The target was a nitroreductase TM1586 domain-containing protein from Lachnospiraceae, possibly a single domain of the full protein. Its site comprised a helical face, an adjacent strand and a nearby loop.

Target sequence: MVFSKKIYLSPDIKKDYRKYMRSLKMNKSGFLLYLVVFLEGENSLSLVHNSIFLNNYRKSDALIVGLALGKKAGINLIGNIVEDTYKKRNDFEYYSFFKSEEA

The binder was a 125-residue nanobody, numbered sequentially along its chain.

Starting sequence: QVQLQESGGGLVQAGGSLRLSCAASGRTDGIINMGWFRQAPGKEREFVATILWGGGFTYYTDSVKGRFTISRDNAKNTVYLQMNSLKPDDTAVYYCAANRNVPSGILFRRGYGYWGQGTQVTVSS

Computed backbone of the complex, before any changes:
């Protein structure tokens, strides 16, 4: 389970960031916790409920780039990521955006 | 499963305007973005515009910038394409497309999982 240095957080997550990070590292699921994940080598973003992530992606090389409470908040984070990637890079290369030293 | 229904196509004189609509139904709660593609006779389907459901970011192909505006109505799960200053080269079948909770490669080229049937736009000189 790998977390981006440049992780995006919904407002409610920001308030208790360490709590949610600890919960995920201890493989604890939450009812409303969604992850924005990036599969290395496939320039794509996925919104995944934490229970699905822990069951299907826990041991993968997936990069966690976002945490949100609720699906709508997660979709908003994806929108922000796309916009920021374009503003910074003038392209849609999300992997490069998150792996840059400026993250 | 997402179903997309386009409307608003037709015949218009050069310099005129049309407004396309695309309504999404079914499992719409996870739509990431929606957009428009077009296909002229004998050509490949090409990207026109997209709008993100989160944050409202929009992106346009160069040939339509300043003339076309994409917008959305979240309450209706509907996307609109306002096409102004139309040219004969804009003649094509316009297709609505959507992404829903699945990985997409490059957001604006491939990975759209859902498509409408298309609506014809014809611009006469």
């Amino acid at each position: 389970m790998v977390f981006s240095k440049k992780i995006y957080l919904s407002p409610d997550i920001k308030k208790d960031y360490r709590k949610y990070m600890r919960s995920l590292k201890m493989n604890k699921s939450g009812f409303l916790l969604y992850l924005v994940v990036f599969l290395e080598g496939e320039n794509s973003l996925s919104l995944v409920h934490n229970s699905i992530f822990l069951n299907n992606y826990r041991k993968s090389d997936a990069l966690i780039v976002g945490l949100a409470l609720g699906k709508k908040a997660g979709i908003n984070l994806i929108g922000n990521i796309v916009e920021d990637t374009y503003k910074k890079r003038n392209d849609f290369e999300y992997y490069s955006f998150f792996k840059s030293e400026e993250a | 499963q997402v179903q997309l229904q386009e409307s608003g196509g037709g015949l218009v004189q050069a310099g005129g305007s049309l407004r396309l609509s695309c309504a999404a139904s079914g499992r719409t709660d996870g739509i990431i973005n929606m957009g428009w593609f077009r296909q002229a006779p004998g050509k490949e389907r090409e990207f026109v515009a997209t709008i993100l459901w989160g944050g409202g970011f929009t992106y346009y192909t160069d040939s339509v910038k300043g003339r076309f505006t994409i917008s959305r109505d979240n309450a209706k799960n509907t996307v609109y394409l306002q096409m102004n200053s139309l040219k004969p080269d804009d003649t094509a079948v316009y297709y609505c497309a959507a992404n829903r909770n699945v990985p997409s490669g490059i957001l604006f080229r491939r990975g759209y999982g859902y498509w409408g049937q298309g609506t014809q736009v014809t611009v006469s000189s």

No nanobody described here was made or assayed, and all structures and effects on binding are predictions. Each step edited the template, the best design up to that point. Edited positions always refer to the binder.

## Step 1: position 32

The edit was I to E at position 32 in CDR1, where isoleucine packed against target I78. The variant underperformed badly in silico and was dropped. It had no reliable pose, probably because a carboxylate is costly to bury against a hydrocarbon side chain.

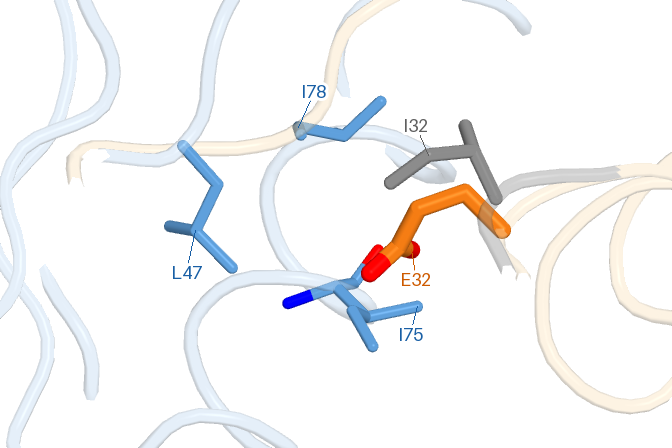
I to E at position 32, overlaid on the template pose near target L47, I75 and I78, with old side chains gray, new ones orange and target residues blue. These views use one predicted model apiece and draw its polar contacts as dashes; only those that persist from model to model count as bonds in the text.

## Step 2: positions 104 and 107

Two CDR3 edits were combined: S to R at position 104, which grazed target N43 and S44, and L to I at position 107, which packed on target V82. The pair was predicted to be very harmful and was discarded. No dependable pose emerged; either arginine's bulk or isoleucine's branching could have disturbed the loop.

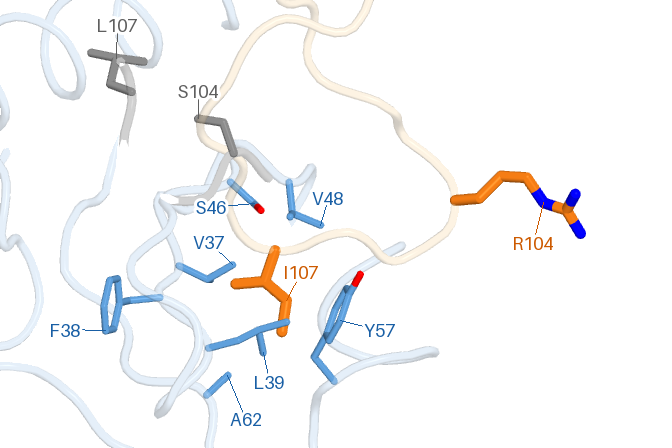
S to R at position 104 and L to I at position 107, overlaid on the template pose near target V37, L39 and S46.

## Step 3: position 107

L to G at position 107 removed the side chain that lay against target V82. This variant fell far short of the template in silico and was not kept. Its placement was uncertain, suggesting that the leucine supplied needed packing or held CDR3 in shape.

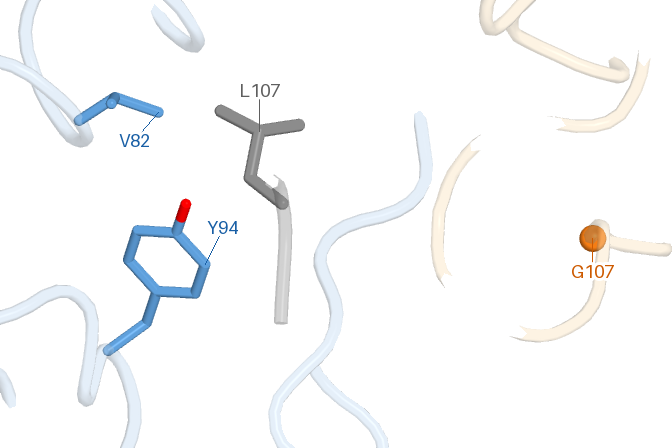
L to G at position 107, overlaid on the template pose near target V82 and Y94.

## Step 4: position 101

In CDR3, N to W at position 101 replaced a residue in slight contact with target L47. The edit was predicted to be strongly harmful, and the template stood. The complex could not be modelled confidently, perhaps because the rigid indole was too large for the space.

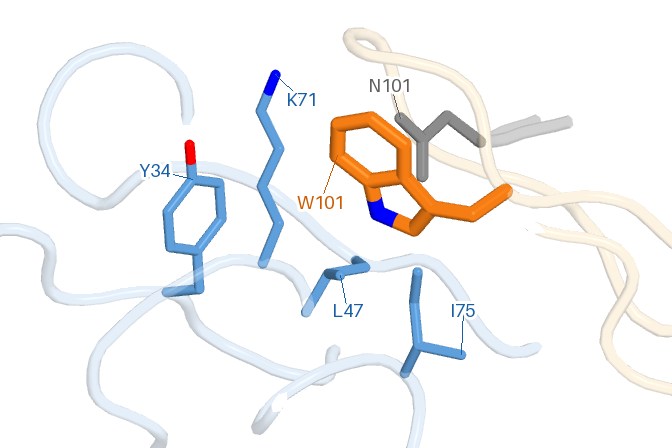
N to W at position 101, with target Y34, L47, K71 and I75.

## Step 5: position 108

F to Y at position 108 added a hydroxyl to a CDR3 ring that packed on target F92. The variant outperformed the template in silico and replaced it. Y108 itself made no persistent target contact, but binder N101 gained a hydrogen bond to target S46, binder S104 gained one to the target N43 backbone, and binder V102 packed on target I78. The benefit therefore seemed indirect, through a reseating of CDR3.

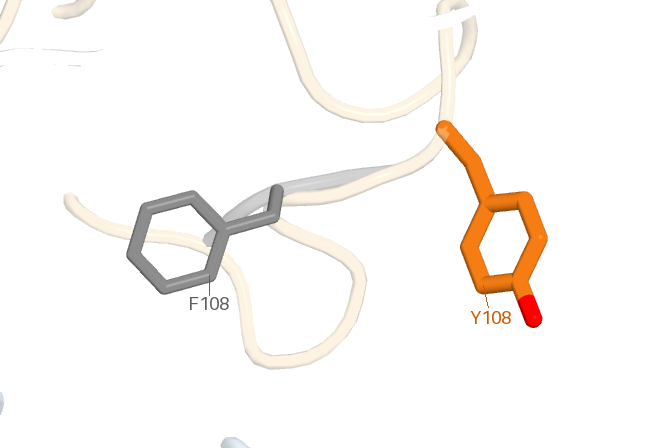
F to Y at position 108, with the earlier binder overlaid on the new pose and no target residue close enough to draw.

## Step 6: position 31

The edit was I to L at position 31, a CDR1 residue that only brushed target I75. It was predicted to be harmless but offered no gain and was left out. L31 had no stable contact. The hydrogen bonds from step 5 and the packing of binder V102 on target Y94 were lost, so the contacts did not explain the even result.

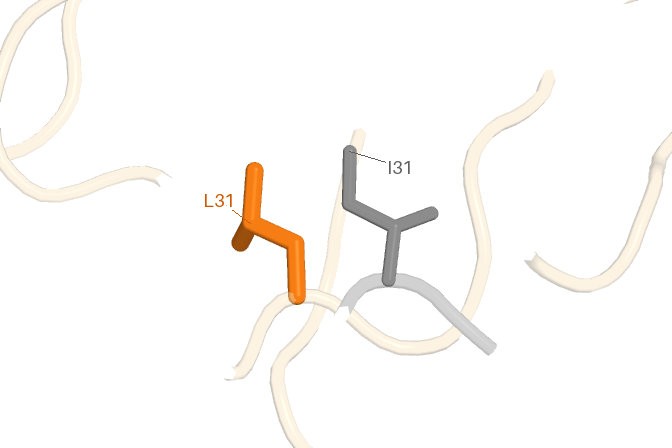
I to L at position 31, with no target residue within drawing range.

## Step 7: position 59

Y to D at position 59 in CDR2 replaced a ring that rested on target Y86 and F92. The variant underperformed by a wide margin in silico and was set aside. No credible pose was found, presumably because a short, charged side chain could not cover this aromatic patch.

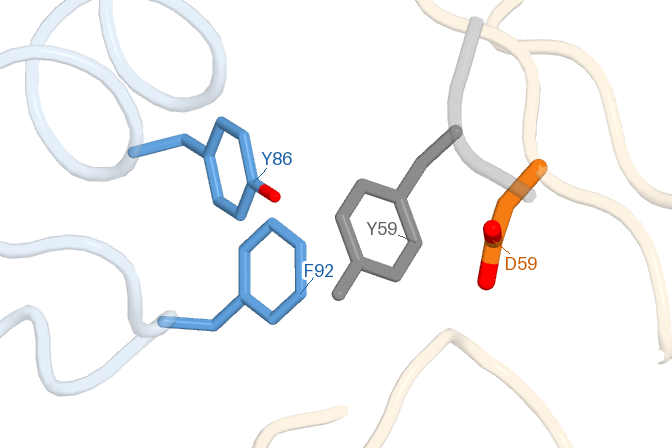
Y to D at position 59, with target Y86 and F92.

## Step 8: positions 54 and 101

G to L at position 54 in CDR2, lightly touching target I75, N76 and G79, accompanied N to L at position 101, which packed on and hydrogen-bonded to target S46. Together they were predicted to be very harmful, and neither was retained. The pose shifted, placing L54 on target K72, I75 and N76, and L101 on target L47 and K71. Binder L52 left target V82, while binder V102 lost both target I78 and its backbone hydrogen bond with target L45. The new packing apparently displaced more valuable contacts.

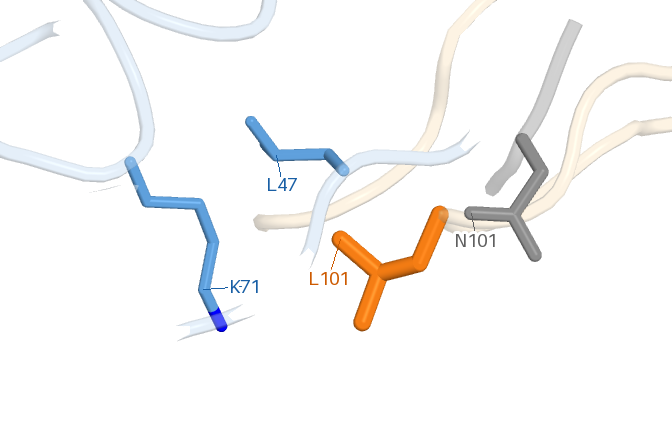
N to L at position 101 near target L47 and K71, with the earlier binder overlaid on the new pose.

## Step 9: positions 57 and 107

This step paired F to T at position 57 in CDR2, which covered target V82, E83, Y86 and F92, with L to A at position 107, by then packed on target F92. The variant underperformed severely in silico and was dropped. It lacked a reliable pose. Both edits removed hydrophobic surface, although step 3 suggested that shortening L107 might have sufficed.

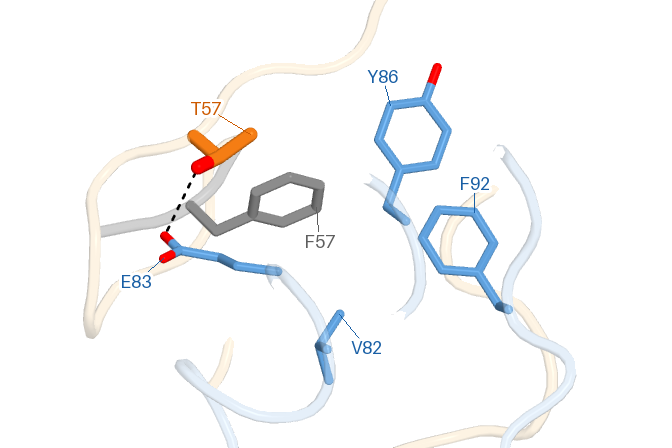
F to T at position 57, with target V82, E83, Y86 and F92.

## Step 10: positions 101 and 102

The edits were N to K at position 101, hydrogen-bonded to target S46, and V to M at position 102, which packed on target I78 and Y94 and paired its backbone with target L45. The combination was predicted to be helpful and became the template. K101 formed a salt bridge with target E42. M102 kept the valine's contacts and also packed on target L45 and V82. Charge pairing and fuller packing were both plausible causes, and this step did not separate them.

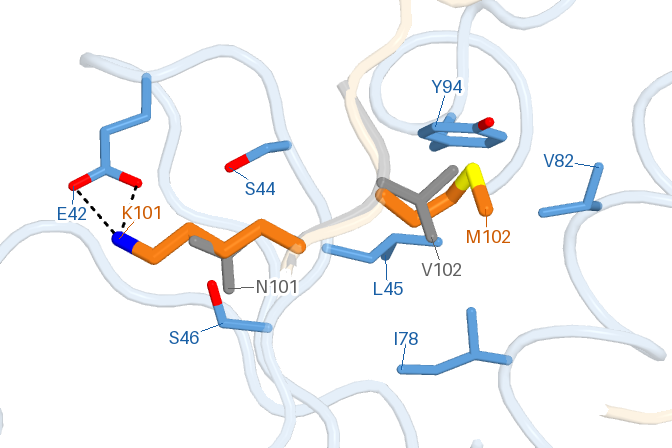
N to K at position 101 and V to M at position 102, with target E42, L45, S46, I78, V82 and Y94.

## Step 11: positions 102 and 103

M to V at position 102, nestled among target L45, I78, V82 and Y94, was combined with P to S at position 103, whose backbone hydrogen-bonded to target Y94. The variant greatly underperformed in silico and was discarded. In a shifted pose, V102 packed on target G79, S103 had no lasting contact, and binder S104 lost a hydrogen bond to the target F92 backbone. Since earlier templates had carried valine, loss of proline's rigidity was the likelier cause.

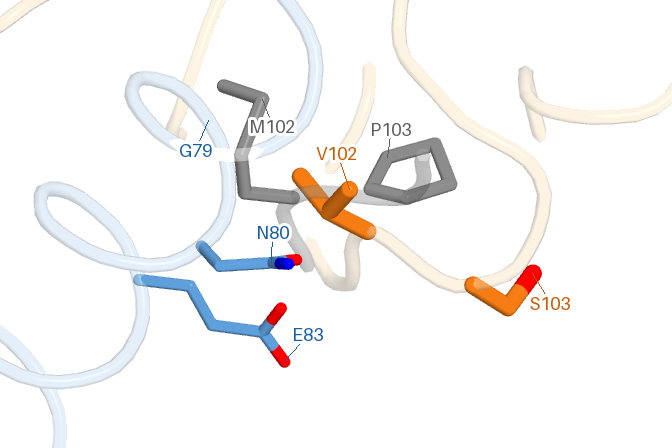
M to V at position 102 and P to S at position 103 near target G79, N80 and E83, with the earlier binder overlaid on the new pose.

## Step 12: positions 53 and 102

W to L at position 53 in CDR2, marginally touching target I75, was paired with M to V at position 102, which packed on target L45, I78, V82 and Y94. The edits were predicted to be harmless, and the template was unchanged. L53 still grazed target I75, and V102 retained the backbone bond and its packing on target I78 and Y94. Methionine's extra reach thus appeared dispensable, hinting that K101 mattered more in step 10.

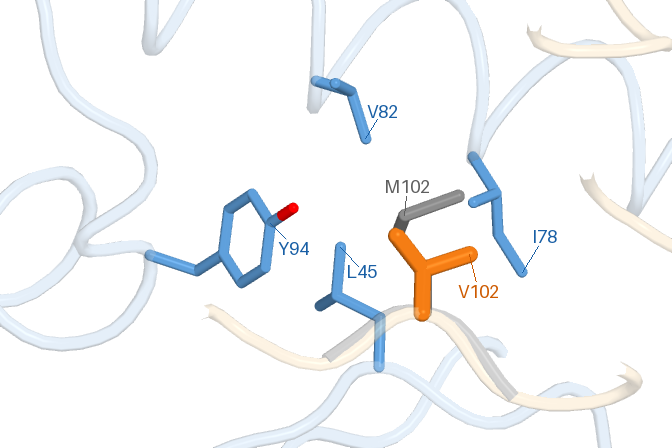
M to V at position 102, with target L45, I78, V82 and Y94.

## Step 13: positions 53 and 103

W to L at position 53, beside target I75, was next joined by P to S at position 103, backbone-bonded to target Y94. A large harmful effect was predicted, and the pair was not kept. The pose moved, leaving L53 grazing target F92 and S103 without a consistent partner. Binder F57, Y59 and S104 lost contacts with target V82, F92 and N43, respectively. Steps 11 to 13 together implicated the serine substitution, probably because proline held CDR3 in shape.

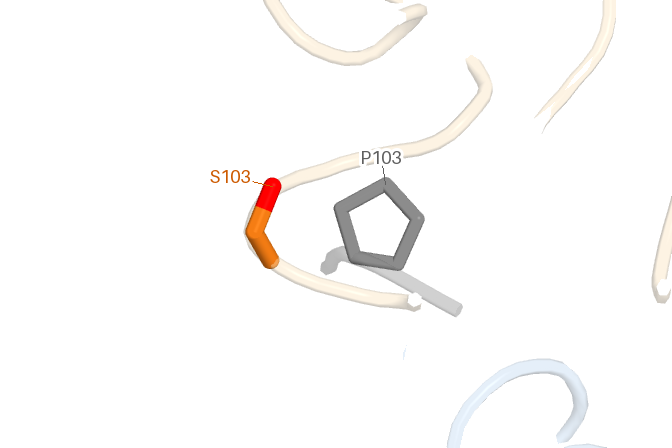
P to S at position 103, with the earlier binder overlaid on the new pose and no target residue near enough to draw.

## Step 14: positions 32 and 57

I to V at position 32, packed on target I78, came with F to R at position 57, spread over target V82, E83, Y86 and F92. The variant outperformed the template in silico, and both edits were carried forward. V32 only brushed target I78, R57 only brushed target E83, and binder S104 lost its bond to the target F92 backbone. These thinner contacts did not explain the gain. Attraction between arginine and target E83 was conceivable, but neither edit was tested alone.

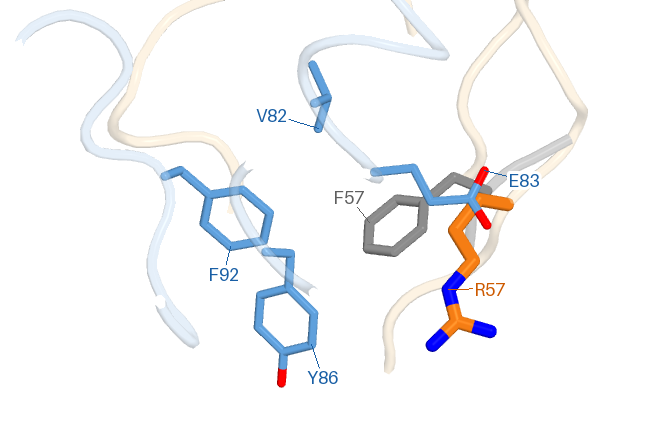
F to R at position 57, with target V82, E83, Y86 and F92.

## Step 15: positions 104 and 106

S to G at position 104, which made a backbone hydrogen bond and a further one with target N43, was combined with I to V at position 106, packed on target F92. The pair was predicted to be highly harmful and was dropped. No pose was well defined. Glycine may have loosened the loop, or valine may have covered too little of the target ring.

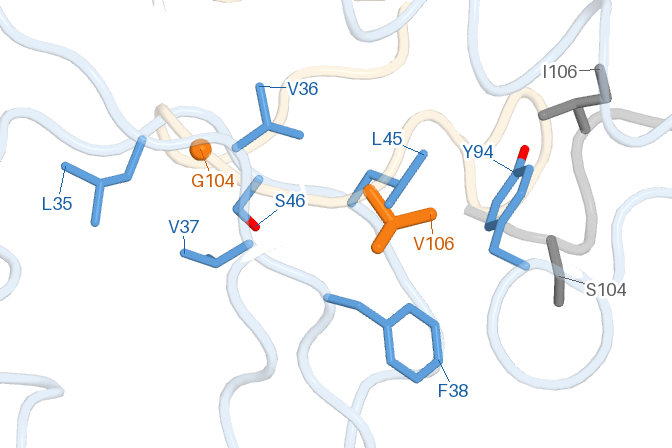
S to G at position 104 and I to V at position 106, overlaid on the template pose near target L45, S46 and Y94.

## Step 16: positions 29 and 104

The edits were D to A at position 29 in CDR1, salt-bridged to target K71, and S to V at position 104, hydrogen-bonded to target N43. In silico the variant underperformed heavily, so the template remained. Its pose was unresolved. Each edit removed a polar group at the interface, and either loss could have been responsible.

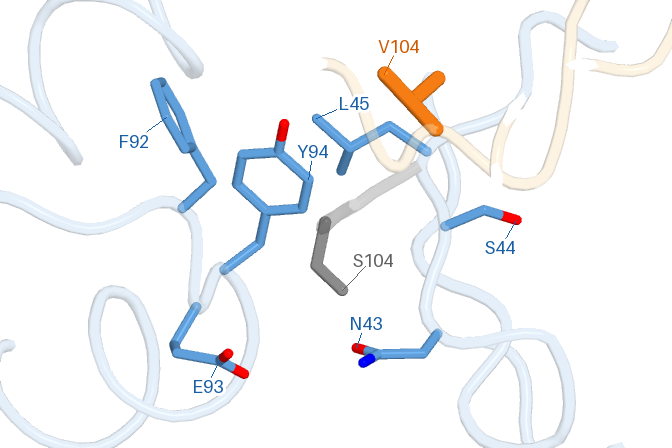
S to V at position 104, overlaid on the template pose near target N43, S44, F92 and Y94.

## Step 17: position 54

G to L at position 54, in light contact with target I75, N76 and G79, was tested alone. It was predicted to be very harmful and was not adopted. No trustworthy pose resulted, suggesting that CDR2 lay too close to the helix to fit a leucine. This edit alone could have accounted for step 8.

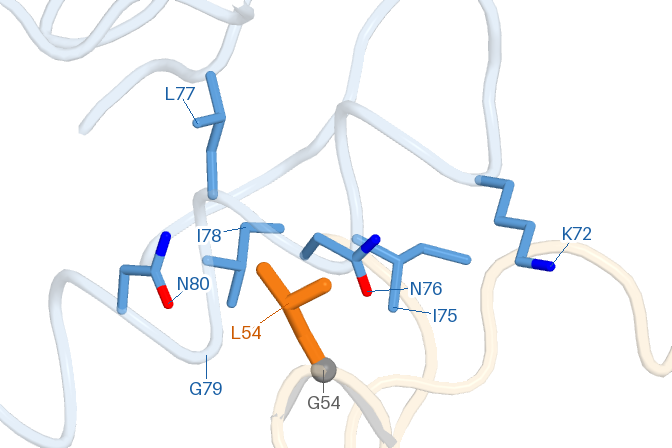
G to L at position 54, overlaid on the template pose near target I75, N76 and G79.

## Final design and target preferences

The best design came from step 14 and differed from the start at V32, R57, K101, M102 and Y108. It far outperformed the starting nanobody in silico, and its interface was predicted with confidence.

Final sequence: QVQLQESGGGLVQAGGSLRLSCAASGRTDGIVNMGWFRQAPGKEREFVATILWGGGRTYYTDSVKGRFTISRDNAKNTVYLQMNSLKPDDTAVYYCAANRKMPSGILYRRGYGYWGQGTQVTVSS

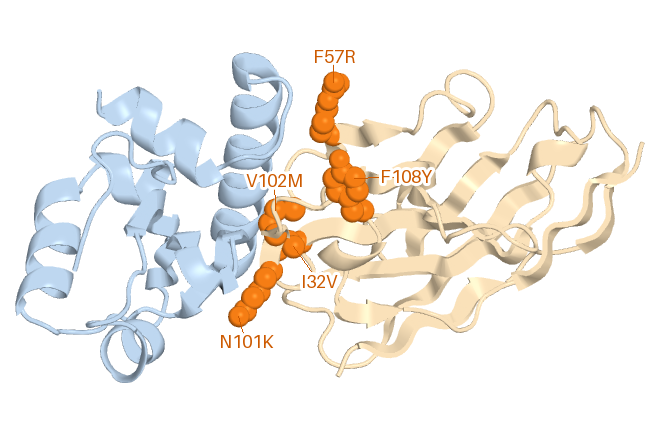
The final complex, with the target pale blue, the binder pale orange and side chains that differ from the start shown as orange spheres.

The predictions favored a CDR3 hydrogen-bonded along target N43 to L45. This segment was best served by methionine or valine at binder position 102, against target I78 and Y94, followed by proline at 103 and a small polar serine at 104. Hydrophobic cover came from binder L52 on target G79 and V82, binder I106 and L107 on target F92, and the aromatic binder Y59 on target Y86 and F92. Salt bridges joined binder D29 to target K71 and binder K101 to target E42. Tyrosine was preferred to phenylalanine at 108, apparently indirectly, and position 57 did not need a ring.

The predictions argued against acidic residues at binder positions 32 and 59, leucine in place of G54, tryptophan at 101, and loss of P103 or the L107 side chain. Replacing D29, S104 or I106 also appeared risky, although each was edited only alongside another position.